Mutants of a helical minibinder against a Papaver Bet v I/major latex protein domain

The target is the Bet v I/Major latex protein domain-containing protein from Papaver. Both the structures and the effects of the mutations described here were computed, the effects from interface scores, and nothing was measured in an experiment.

Target sequence: MAQIHKVEGQFVAKSHADKLYNMITHGAPTLPKYVPQLVRKCQVLPEEGEIRLGSIYVWDYAVGATEGILSTVRTKNKITAVDHKNMSITYTVFEGYLTVDYPSFDINIDVTPIHGGGSDKSMVKWSFKYEKENEHVPTPTSFIKFFEAFFKELDAKMLEHES
Starting binder, 68 residues: NEEILRIAREFAEDAQAELGDPEGPAVVYQIFTEGMLEALENGKSLEEVSREFPEAFEQKIERVRRRR

Backbone model:
Amino acid sequence: MAQIHKVEGQFVAKSHADKLYNMITHGAPTLPKYVPQLVRKCQVLPEEGEIRLGSIYVWDYAVGATEGILSTVRTKNKITAVDHKNMSITYTVFEGYLTVDYPSFDINIDVTPIHGGGSDKSMVKWSFKYEKENEHVPTPTSFIKFFEAFFKELDAKMLEHES
Amino acid sequence: NEEILRIAREFAEDAQAELGDPEGPAVVYQIFTEGMLEALENGKSLEEVSREFPEAFEQKIERVRRRR
């Protein structure tokens, strides 16, 4: 019987929650302008209309860049759950190298505002839920490191543009 | 750690030949290395890893062929 695995992480961002959420959802095609060493290309299909259930993201991103290994991979992810009011979105990976090793792979991202202290910070929580094709398939450490680097770098670049 | 890297390089080269993607070897190398290292951290011996992972790699390549 297949076992569902989960990993999760978080990042305290200095950017406002709604700006960060909008950048990673509606603004995702512009991400290569902000973090080109991590996100090489992003396309949303259909190209017009709201980001909603069933929307498809096509990503070209760098894996292993933080270890000095640069390899661009492509994935296609479908939105399978979304709540824009609460800034929560779930992607299911349905095409790309991940699908060889992980027959199911879901990515959830929640962005929530952090109030208090006179600062408009935000909390980004992200998680992967996945099945492994077999016992030799690893925890997806390279993609965990990619997510950690991505949010950190994006937050920094967004703050630079606000100045 | 040198033996794991050698095994991973050999399989990355084989994956290049099978997949035809010029960037595929790096991804295969990284994932395969991560798998072997995780197995060692979970208590498998180097002997067990060296025996089990070549067969796991062959099964992975066969799955890739069937998806094409």
């Amino acid at each position: 019987m297949a076992q569902i695995h989960k990993v999760e992480g978080q990042f305290v961002a200095k950017s406002h929650a709604d700006k960060l959420y909008n950048m990673i959802t509606h603004g995702a095609p512009t991400l290569p302008k902000y973090v080109p060493q991590l996100v090489r290309k992003c396309q949303v299909l259909p190209e017009e209309g709201e980001i909603r259930l069933g929307s498809i993201y096509v990503w070209d991103y760098a894996v292993g860049a933080t270890e000095g290994i640069l390899s661009t991979v492509r994935t296609k992810n479908k939105i399978t759950a979304v709540d824009h009011k609460n800034m929560s979105i779930t992607y299911t990976v349905f095409e790309g190298y991940l699908t060889v090793d992980y027959p199911s792979f879901d990515i959830n991202i929640d962005v929530t505002p952090i109030h208090g202290g006179g600062s408009d910070k935000s909390m980004v929580k992200w998680s992967f839920k996945y099945e492994k094709e077999n016992e030799h398939v690893p925890t997806p450490t390279s993609f965990i490191k990619f997510f950690e680097a991505f949010f950190k770098e994006l937050d920094a670049k967004m703050l630079e543009h606000e100045s | 750690n040198e033996e794991i890297l050698r095994i991973a390089r050999e399989f990355a080269e084989d994956a290049q030949a099978e997949l035809g993607d010029p960037e595929g070897p790096a991804v295969v190398y990284q994932i395969f290395t991560e798998g072997m290292l995780e197995a060692l951290e979970n208590g498998k011996s180097l002997e067990e890893v060296s025996r089990e992972f070549p067969e796991a790699f062959e099964q992975k390549i066969e799955r890739v062929r069937r998806r094409r």

The first mutant combined three mutations: glutamate 23 to leucine and glutamine 30 to leucine on helix 2, and phenylalanine 53 to arginine on helix 3. Glu23 grazed the target's Ser71 and Thr72, Gln30 made light contact with its Val63, Gly64 and Ser142, and Phe53 lay flat against its His136. The mutant was inferior by the score, so the starting design remained the best design so far. The model gave no dependable placement for the new side chains; losing the aromatic ring beside His136 is one likely reason.

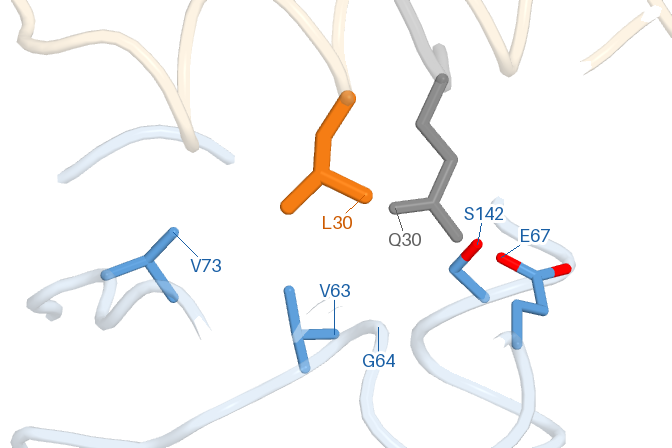
Close-up of glutamine 30 to leucine, with the old side chain in gray, the new one in orange and the target's Val63, Gly64, Glu67, Val73 and Ser142 in blue. Each close-up shows one of several predicted models, with close polar atoms joined by dashes; some don't hold up in repeat predictions, and the text doesn't count them.

The next mutant carried glutamine 30 to leucine again, with glutamate 38 to tyrosine at the far end of helix 2 and lysine 44 to glycine in the following loop. Glu38 was a busy residue: it formed a salt bridge with the target's Lys132, hydrogen-bonded to Thr139 and its backbone, and rested on Pro138. Lys44 only brushed Glu135 and His136. Computed binding went down, and no new contacts could be read with confidence. Tyrosine has no negative charge to offer Lys132, which probably hurt, though the three mutations cannot be separated.

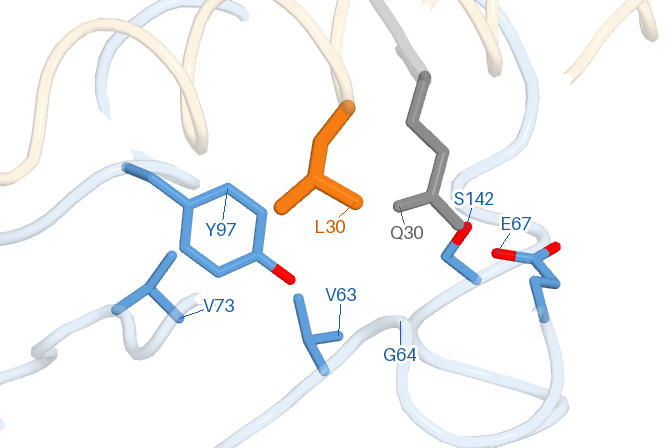
Close-up of glutamine 30 to leucine beside the target's Val63, Gly64, Glu67, Val73, Tyr97 and Ser142.

Aspartate 21 to leucine, in the loop before helix 2, was then paired with lysine 60 to leucine on helix 3. Asp21 had no lasting contact with the target, while Lys60 lay over Val100 and Asp101 and formed a salt bridge with Asp101. The calculation disfavored the pair, and the modelled interface was too uncertain to show what replaced those contacts. A plausible reason is that leucine offers Asp101 neither a charge nor a polar group.

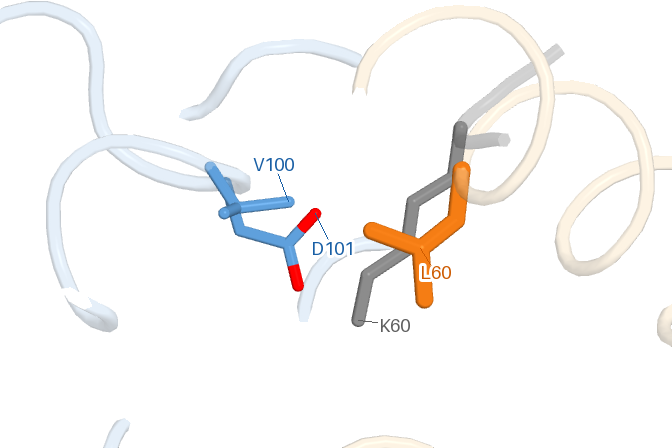
Close-up of lysine 60 to leucine beside the target's Val100 and Asp101.

Another mutant shortened two side chains on helix 2: glutamate 23 to aspartate, at the spot grazing Ser71 and Thr72, and isoleucine 31 to alanine, where the old residue sat against the target's Pro138. It was predicted to impair binding, again without a trustworthy new arrangement. Alanine would leave less greasy surface for Pro138, which may account for part of the loss.

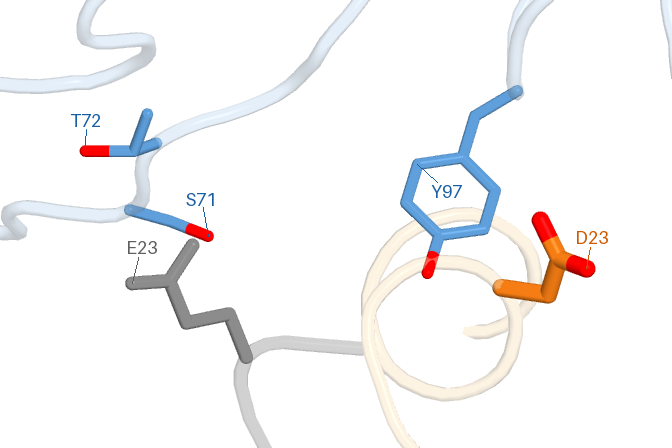
Close-up of glutamate 23 to aspartate, laid onto the earlier design's pose, with the target's Ser71, Thr72 and Tyr97.

Two aromatic residues came next: glutamate 23 to tryptophan and lysine 60 to tyrosine. The old residues were the ones already described, a light touch on Ser71 and Thr72 and a charged contact with Asp101. This pair was superior by the score and became the best design so far. Trp23 touched Val73 lightly, and Tyr60 still covered Val100 and Asp101. The gain came despite the loss of three interactions: the salt bridge from residue 60, one from the binder's Arg63 to Glu133, and a hydrogen bond from its Arg67 to Thr99. Broad aromatic surface may have made up for them, but which mutation mattered more is unknown.

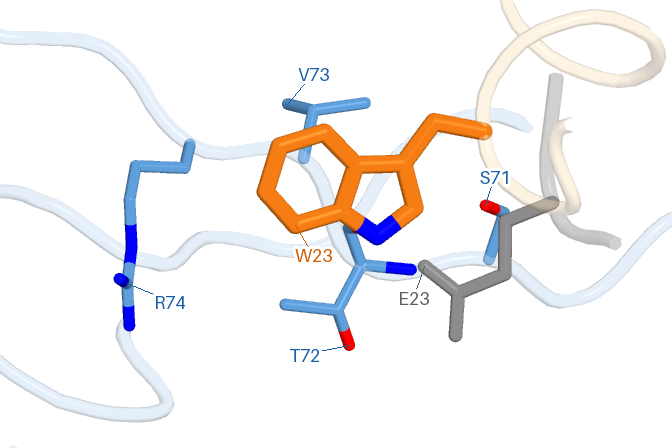
Close-up of glutamate 23 to tryptophan beside the target's Ser71, Thr72, Val73 and Arg74.

On that background, tryptophan 23 to methionine was combined with proline 25 to threonine and arginine 63 to valine. Trp23 touched Val73 and Pro25 skimmed Ile69. Arg63, on helix 3, did more, with a salt bridge to Asp101, a hydrogen bond to the backbone of Val100 and contact with Glu133. Computed binding fell sharply, so the previous design was kept. The new contacts were unresolved, but valine, neither charged nor polar, could not replace Arg63's bonds.

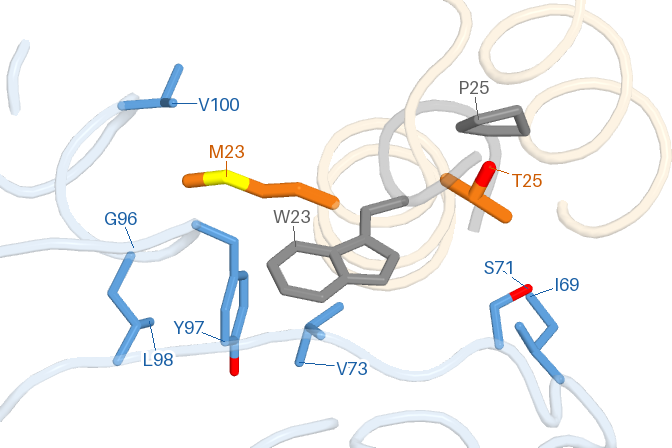
Close-up of tryptophan 23 to methionine and proline 25 to threonine, with the target's Ile69, Ser71, Val73, Gly96, Tyr97, Leu98 and Val100.

A single mutation followed, phenylalanine 53 to leucine, at the helix 3 residue that lies on the target's His136. By itself it was strongly disfavored by the calculation, and the model no longer settled on one interface. Leucine is also greasy but has no ring, so aromatic contact with His136 is the likely loss.

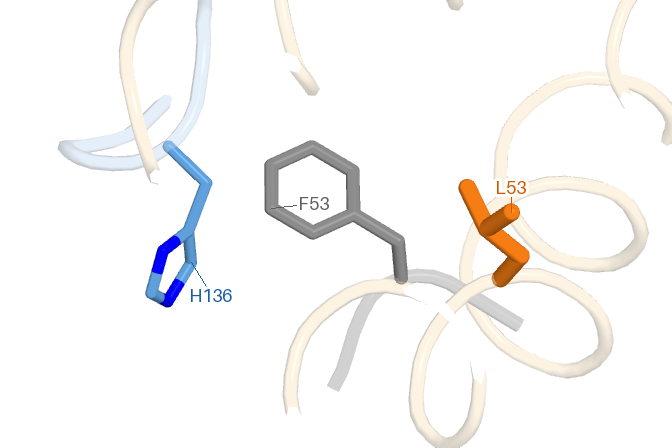
Close-up of phenylalanine 53 to leucine beside the target's His136.

Tryptophan 23 to lysine and arginine 63 to asparagine were tried together, replacing the light contact with Val73 and the bonded arginine near Asp101. Computed binding stayed about level, and the best design so far was not replaced. Lys23 rested on Thr72 and Val73, while Asn63 kept only slight contact with Val100 and Glu133. The firmer contact at 23 may have offset the weaker one at 63, though the pair does not prove it.

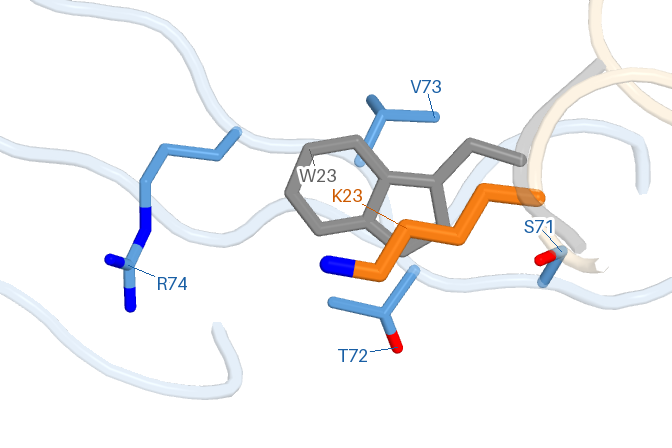
Close-up of tryptophan 23 to lysine beside the target's Ser71, Thr72, Val73 and Arg74.

Alanine 56 to leucine, alone, enlarged a small helix 3 residue that also sat against His136. The score put this mutant below its parent. Leu56 still met His136, and the binder's Arg67 gained a salt bridge with Glu133, but three contacts disappeared: Glu38 with Lys132, Glu52 with His136, and Phe53 with His136. The extra bulk probably pushed its neighbors out of place.

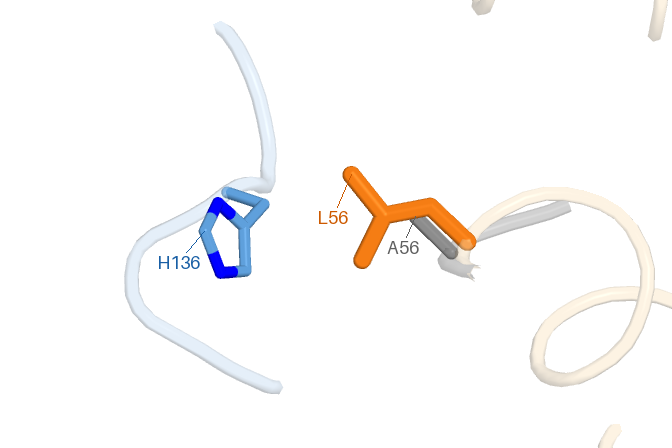
Close-up of alanine 56 to leucine beside the target's His136.

Valine 64 to histidine was another lone mutation, further along helix 3, where Val64 nestled against the target's Val100. It was predicted to impair binding severely, with no reliable view of the new side chain. A polar ring is probably a poor partner for Val100, which is purely greasy.

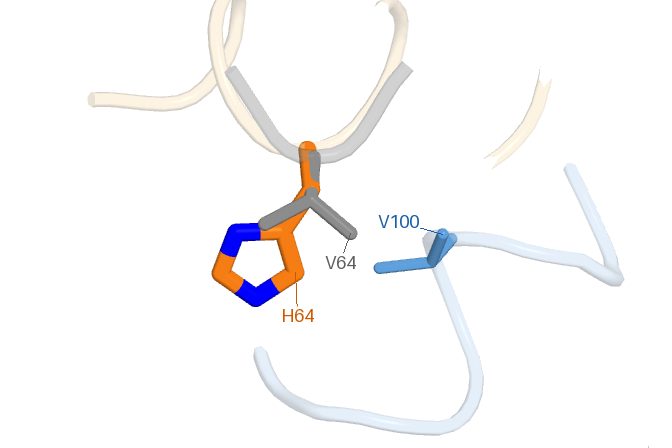
Close-up of valine 64 to histidine beside the target's Val100.

Phenylalanine 53 to leucine returned, now with arginine 67 to lysine. Arg67, near the end of helix 3, hydrogen-bonded to the backbone of Thr99 and lay along Thr99 and Val100. Computed binding dropped a long way, and the interface was again unsettled. Since the leucine had done as badly alone, its missing ring is explanation enough, and the result says little about lysine 67.

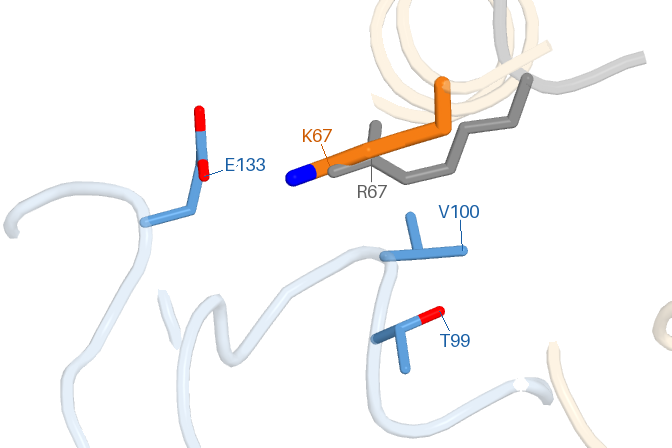
Close-up of arginine 67 to lysine beside the target's Thr99, Val100 and Glu133.

One mutant altered glutamine 30 to methionine, glutamate 34 to leucine and valine 64 to lysine. Gln30 now leaned on Ser142. Glu34 hydrogen-bonded to Ser142 and its backbone and lay against Pro138 and Thr141, and Val64 covered Val100. The combination was far inferior by the score, with no firm contacts to report. Leucine cannot form Glu34's hydrogen bonds, a probable part of the damage.

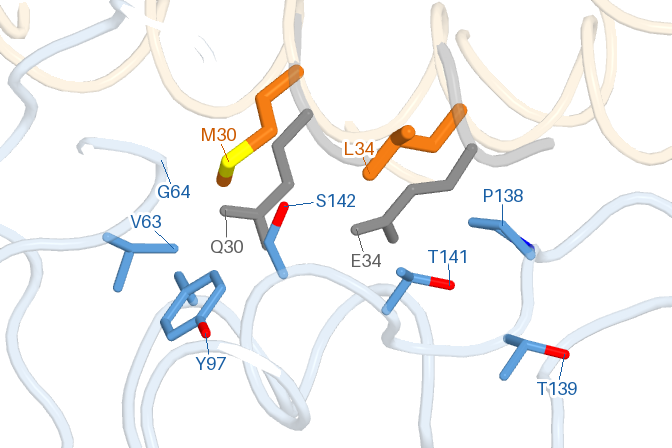
Close-up of glutamate 34 to leucine and glutamine 30 to methionine, with the target's Val63, Gly64, Tyr97, Pro138, Thr139, Thr141 and Ser142.

Glycine 35 to tryptophan put the largest side chain in place of the smallest, on helix 2 where Gly35 just reached the target's His136 and Pro138. Computed binding went down, and the model could not place the tryptophan securely. There was probably too little room for it.

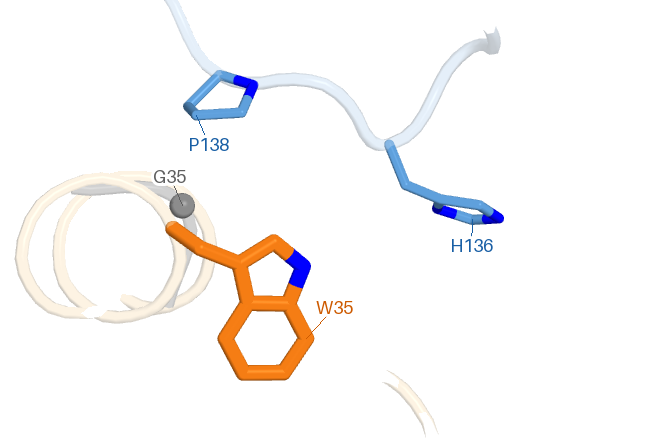
Close-up of glycine 35 to tryptophan beside the target's His136 and Pro138.

Phenylalanine 53 to tryptophan and arginine 63 to lysine each kept something of the original, a ring facing His136 and a positive charge near Asp101. The calculation nevertheless disfavored the pair heavily, and its contacts stayed undefined. Tryptophan may simply be too large beside His136, but the contribution of lysine 63 is unknown.

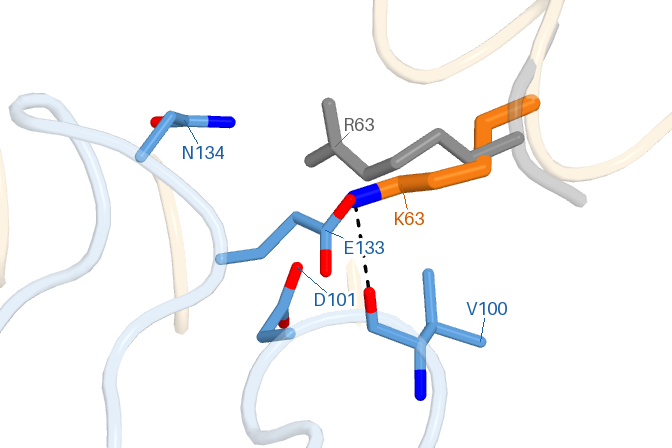
Close-up of arginine 63 to lysine beside the target's Val100, Asp101, Glu133 and Asn134.

Glycine 24 to valine was made alone near the start of helix 2, at a residue with no steady contact with the target. It was favored by a wide margin and became the best design so far. Val24 made no steady contact either, so the interface does not explain the gain. Glycine is unusually flexible, and a stiffer helix is one possibility.

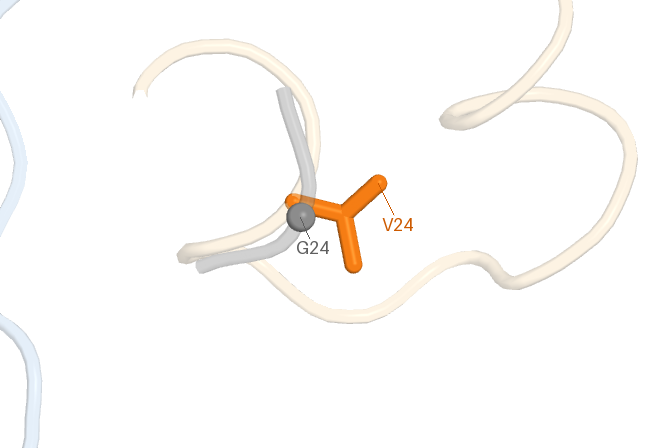
Close-up of glycine 24 to valine, with no target residue close enough to be drawn.

With valine 24 in place, tyrosine 29 to glutamine on helix 2 was joined to tyrosine 60 to glutamate on helix 3. Tyr29 lay on Glu67 and Ile69, and Tyr60 on Val100 and Asp101. The prediction was much weaker binding, without a clear new interface. Glutamate 60 would set a negative charge near the negative Asp101, a likely source of repulsion.

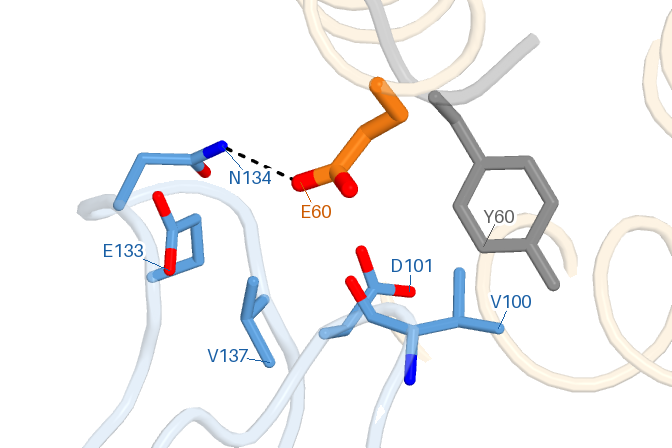
Close-up of tyrosine 60 to glutamate beside the target's Val100, Asp101, Glu133, Asn134 and Val137.

Arginine 9 to glutamate on helix 1, glutamate 38 to tyrosine and arginine 63 to serine were tested together. Arg9 lightly touched the target's Glu67; Glu38 still held Lys132 and Thr139, and Arg63 still held Asp101. Computed binding collapsed, and the new contacts were unclear. Every one of the three gave up a charge opposite to its partner's, which probably counted, in unknown shares.

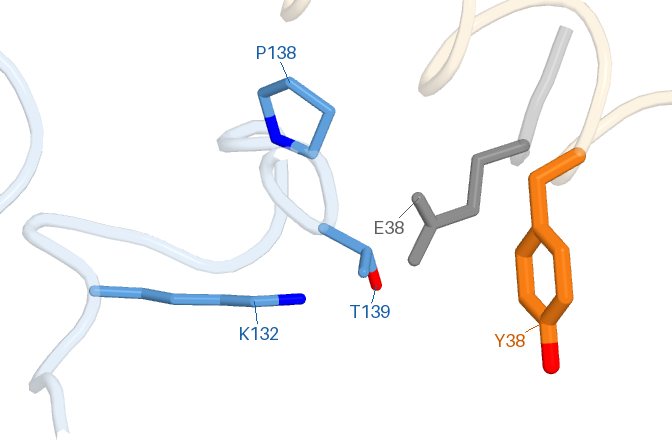
Close-up of glutamate 38 to tyrosine, laid onto the earlier design's pose, with the target's Lys132, Pro138 and Thr139.

A further triple mutant had glutamate 38 to phenylalanine, glutamate 52 to glutamine and phenylalanine 53 to isoleucine. Glu52 hydrogen-bonded to His136 but sat near the like-charged Glu135; the other two kept the roles already described. By the score it was far inferior, and no interface could be trusted. Losing the ring at 53 is a likely contributor, and the value of glutamine 52 remains hidden.

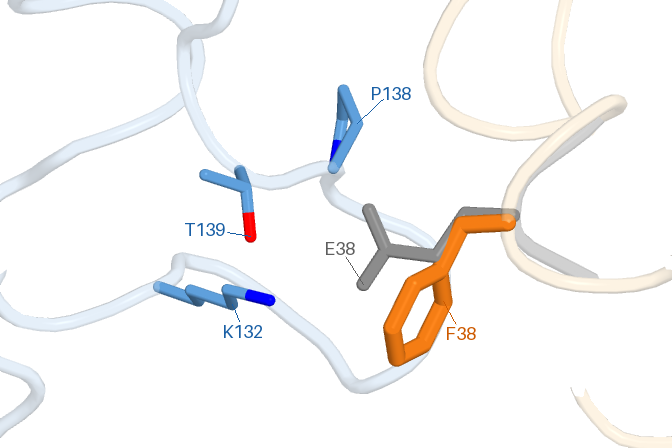
Close-up of glutamate 38 to phenylalanine beside the target's Lys132, Pro138 and Thr139.

Leucine 5 to arginine on helix 1, glutamine 30 to glutamate and serine 50 to lysine on helix 3 were then combined. Leu5 and Ser50 had no steady contact with the target, and Gln30 leaned on Ser142. This mutant was predicted to improve binding and became the best design so far. Arg5 formed a salt bridge with Glu67, and Glu30 stayed on Ser142 and added a hydrogen bond; Lys50 still touched nothing steadily. The new polar contacts probably helped, but their shares are unknown.

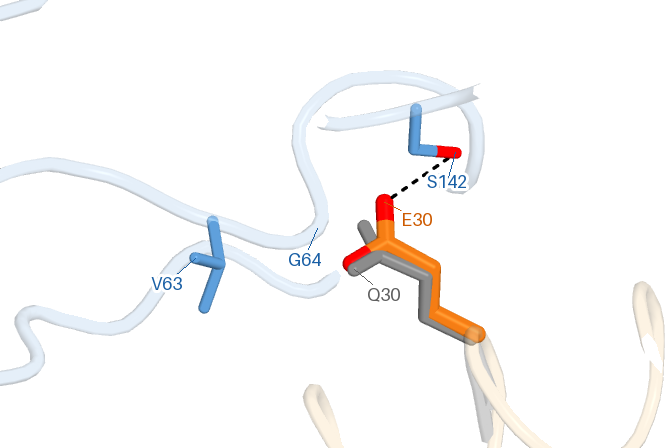
Close-up of glutamine 30 to glutamate beside the target's Val63, Gly64 and Ser142.

That mutant was the last, and it is the best overall, with computed binding far above that of the starting design. It carries arginine 5, tryptophan 23, valine 24, glutamate 30, lysine 50 and tyrosine 60.

Final sequence: NEEIRRIAREFAEDAQAELGDPWVPAVVYEIFTEGMLEALENGKSLEEVKREFPEAFEQYIERVRRRR

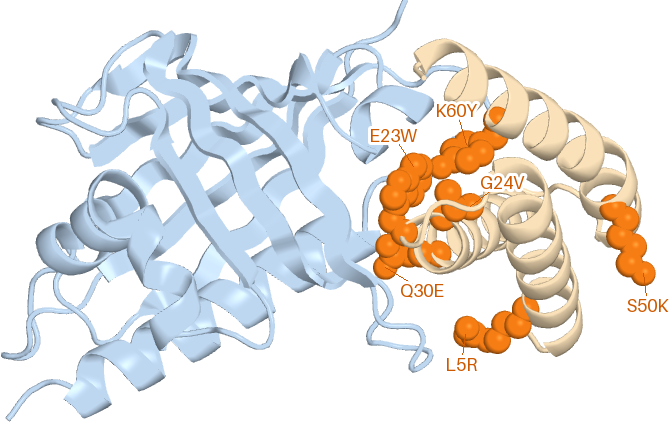
The whole final complex, with the target in pale blue, the binder in pale orange and the side chains that differ from the start as orange spheres.

For this target, the predictions favor a binder with two well-filled helices and charges matched to their partners. On helix 3, position 53 should stay phenylalanine against His136: leucine failed alone, and arginine, tryptophan and isoleucine failed in company. Position 56 should stay small and position 64 greasy, facing Val100. Position 60 seems to suit tyrosine over Val100 and Asp101, while leucine and glutamate there came with losses. Arginine 63 makes good bonds with Asp101 and the backbone of Val100, but its worth is unsettled, because asparagine came through level when paired with lysine 23.

On helix 2, glutamate at 38 answers Lys132 and Thr139, and glutamate at 34 and 30 answers Ser142; greasy replacements at all three appeared only in losing combinations. Position 23 accepted tryptophan, with lysine about as good in its pair. Position 24 favored valine over glycine, for reasons the contacts do not show, while position 35 had no place for tryptophan. On helix 1, arginine 5 can reach Glu67. The things to avoid are bulk beside His136 and Pro138, polar groups against Val100, and negative charge near Asp101.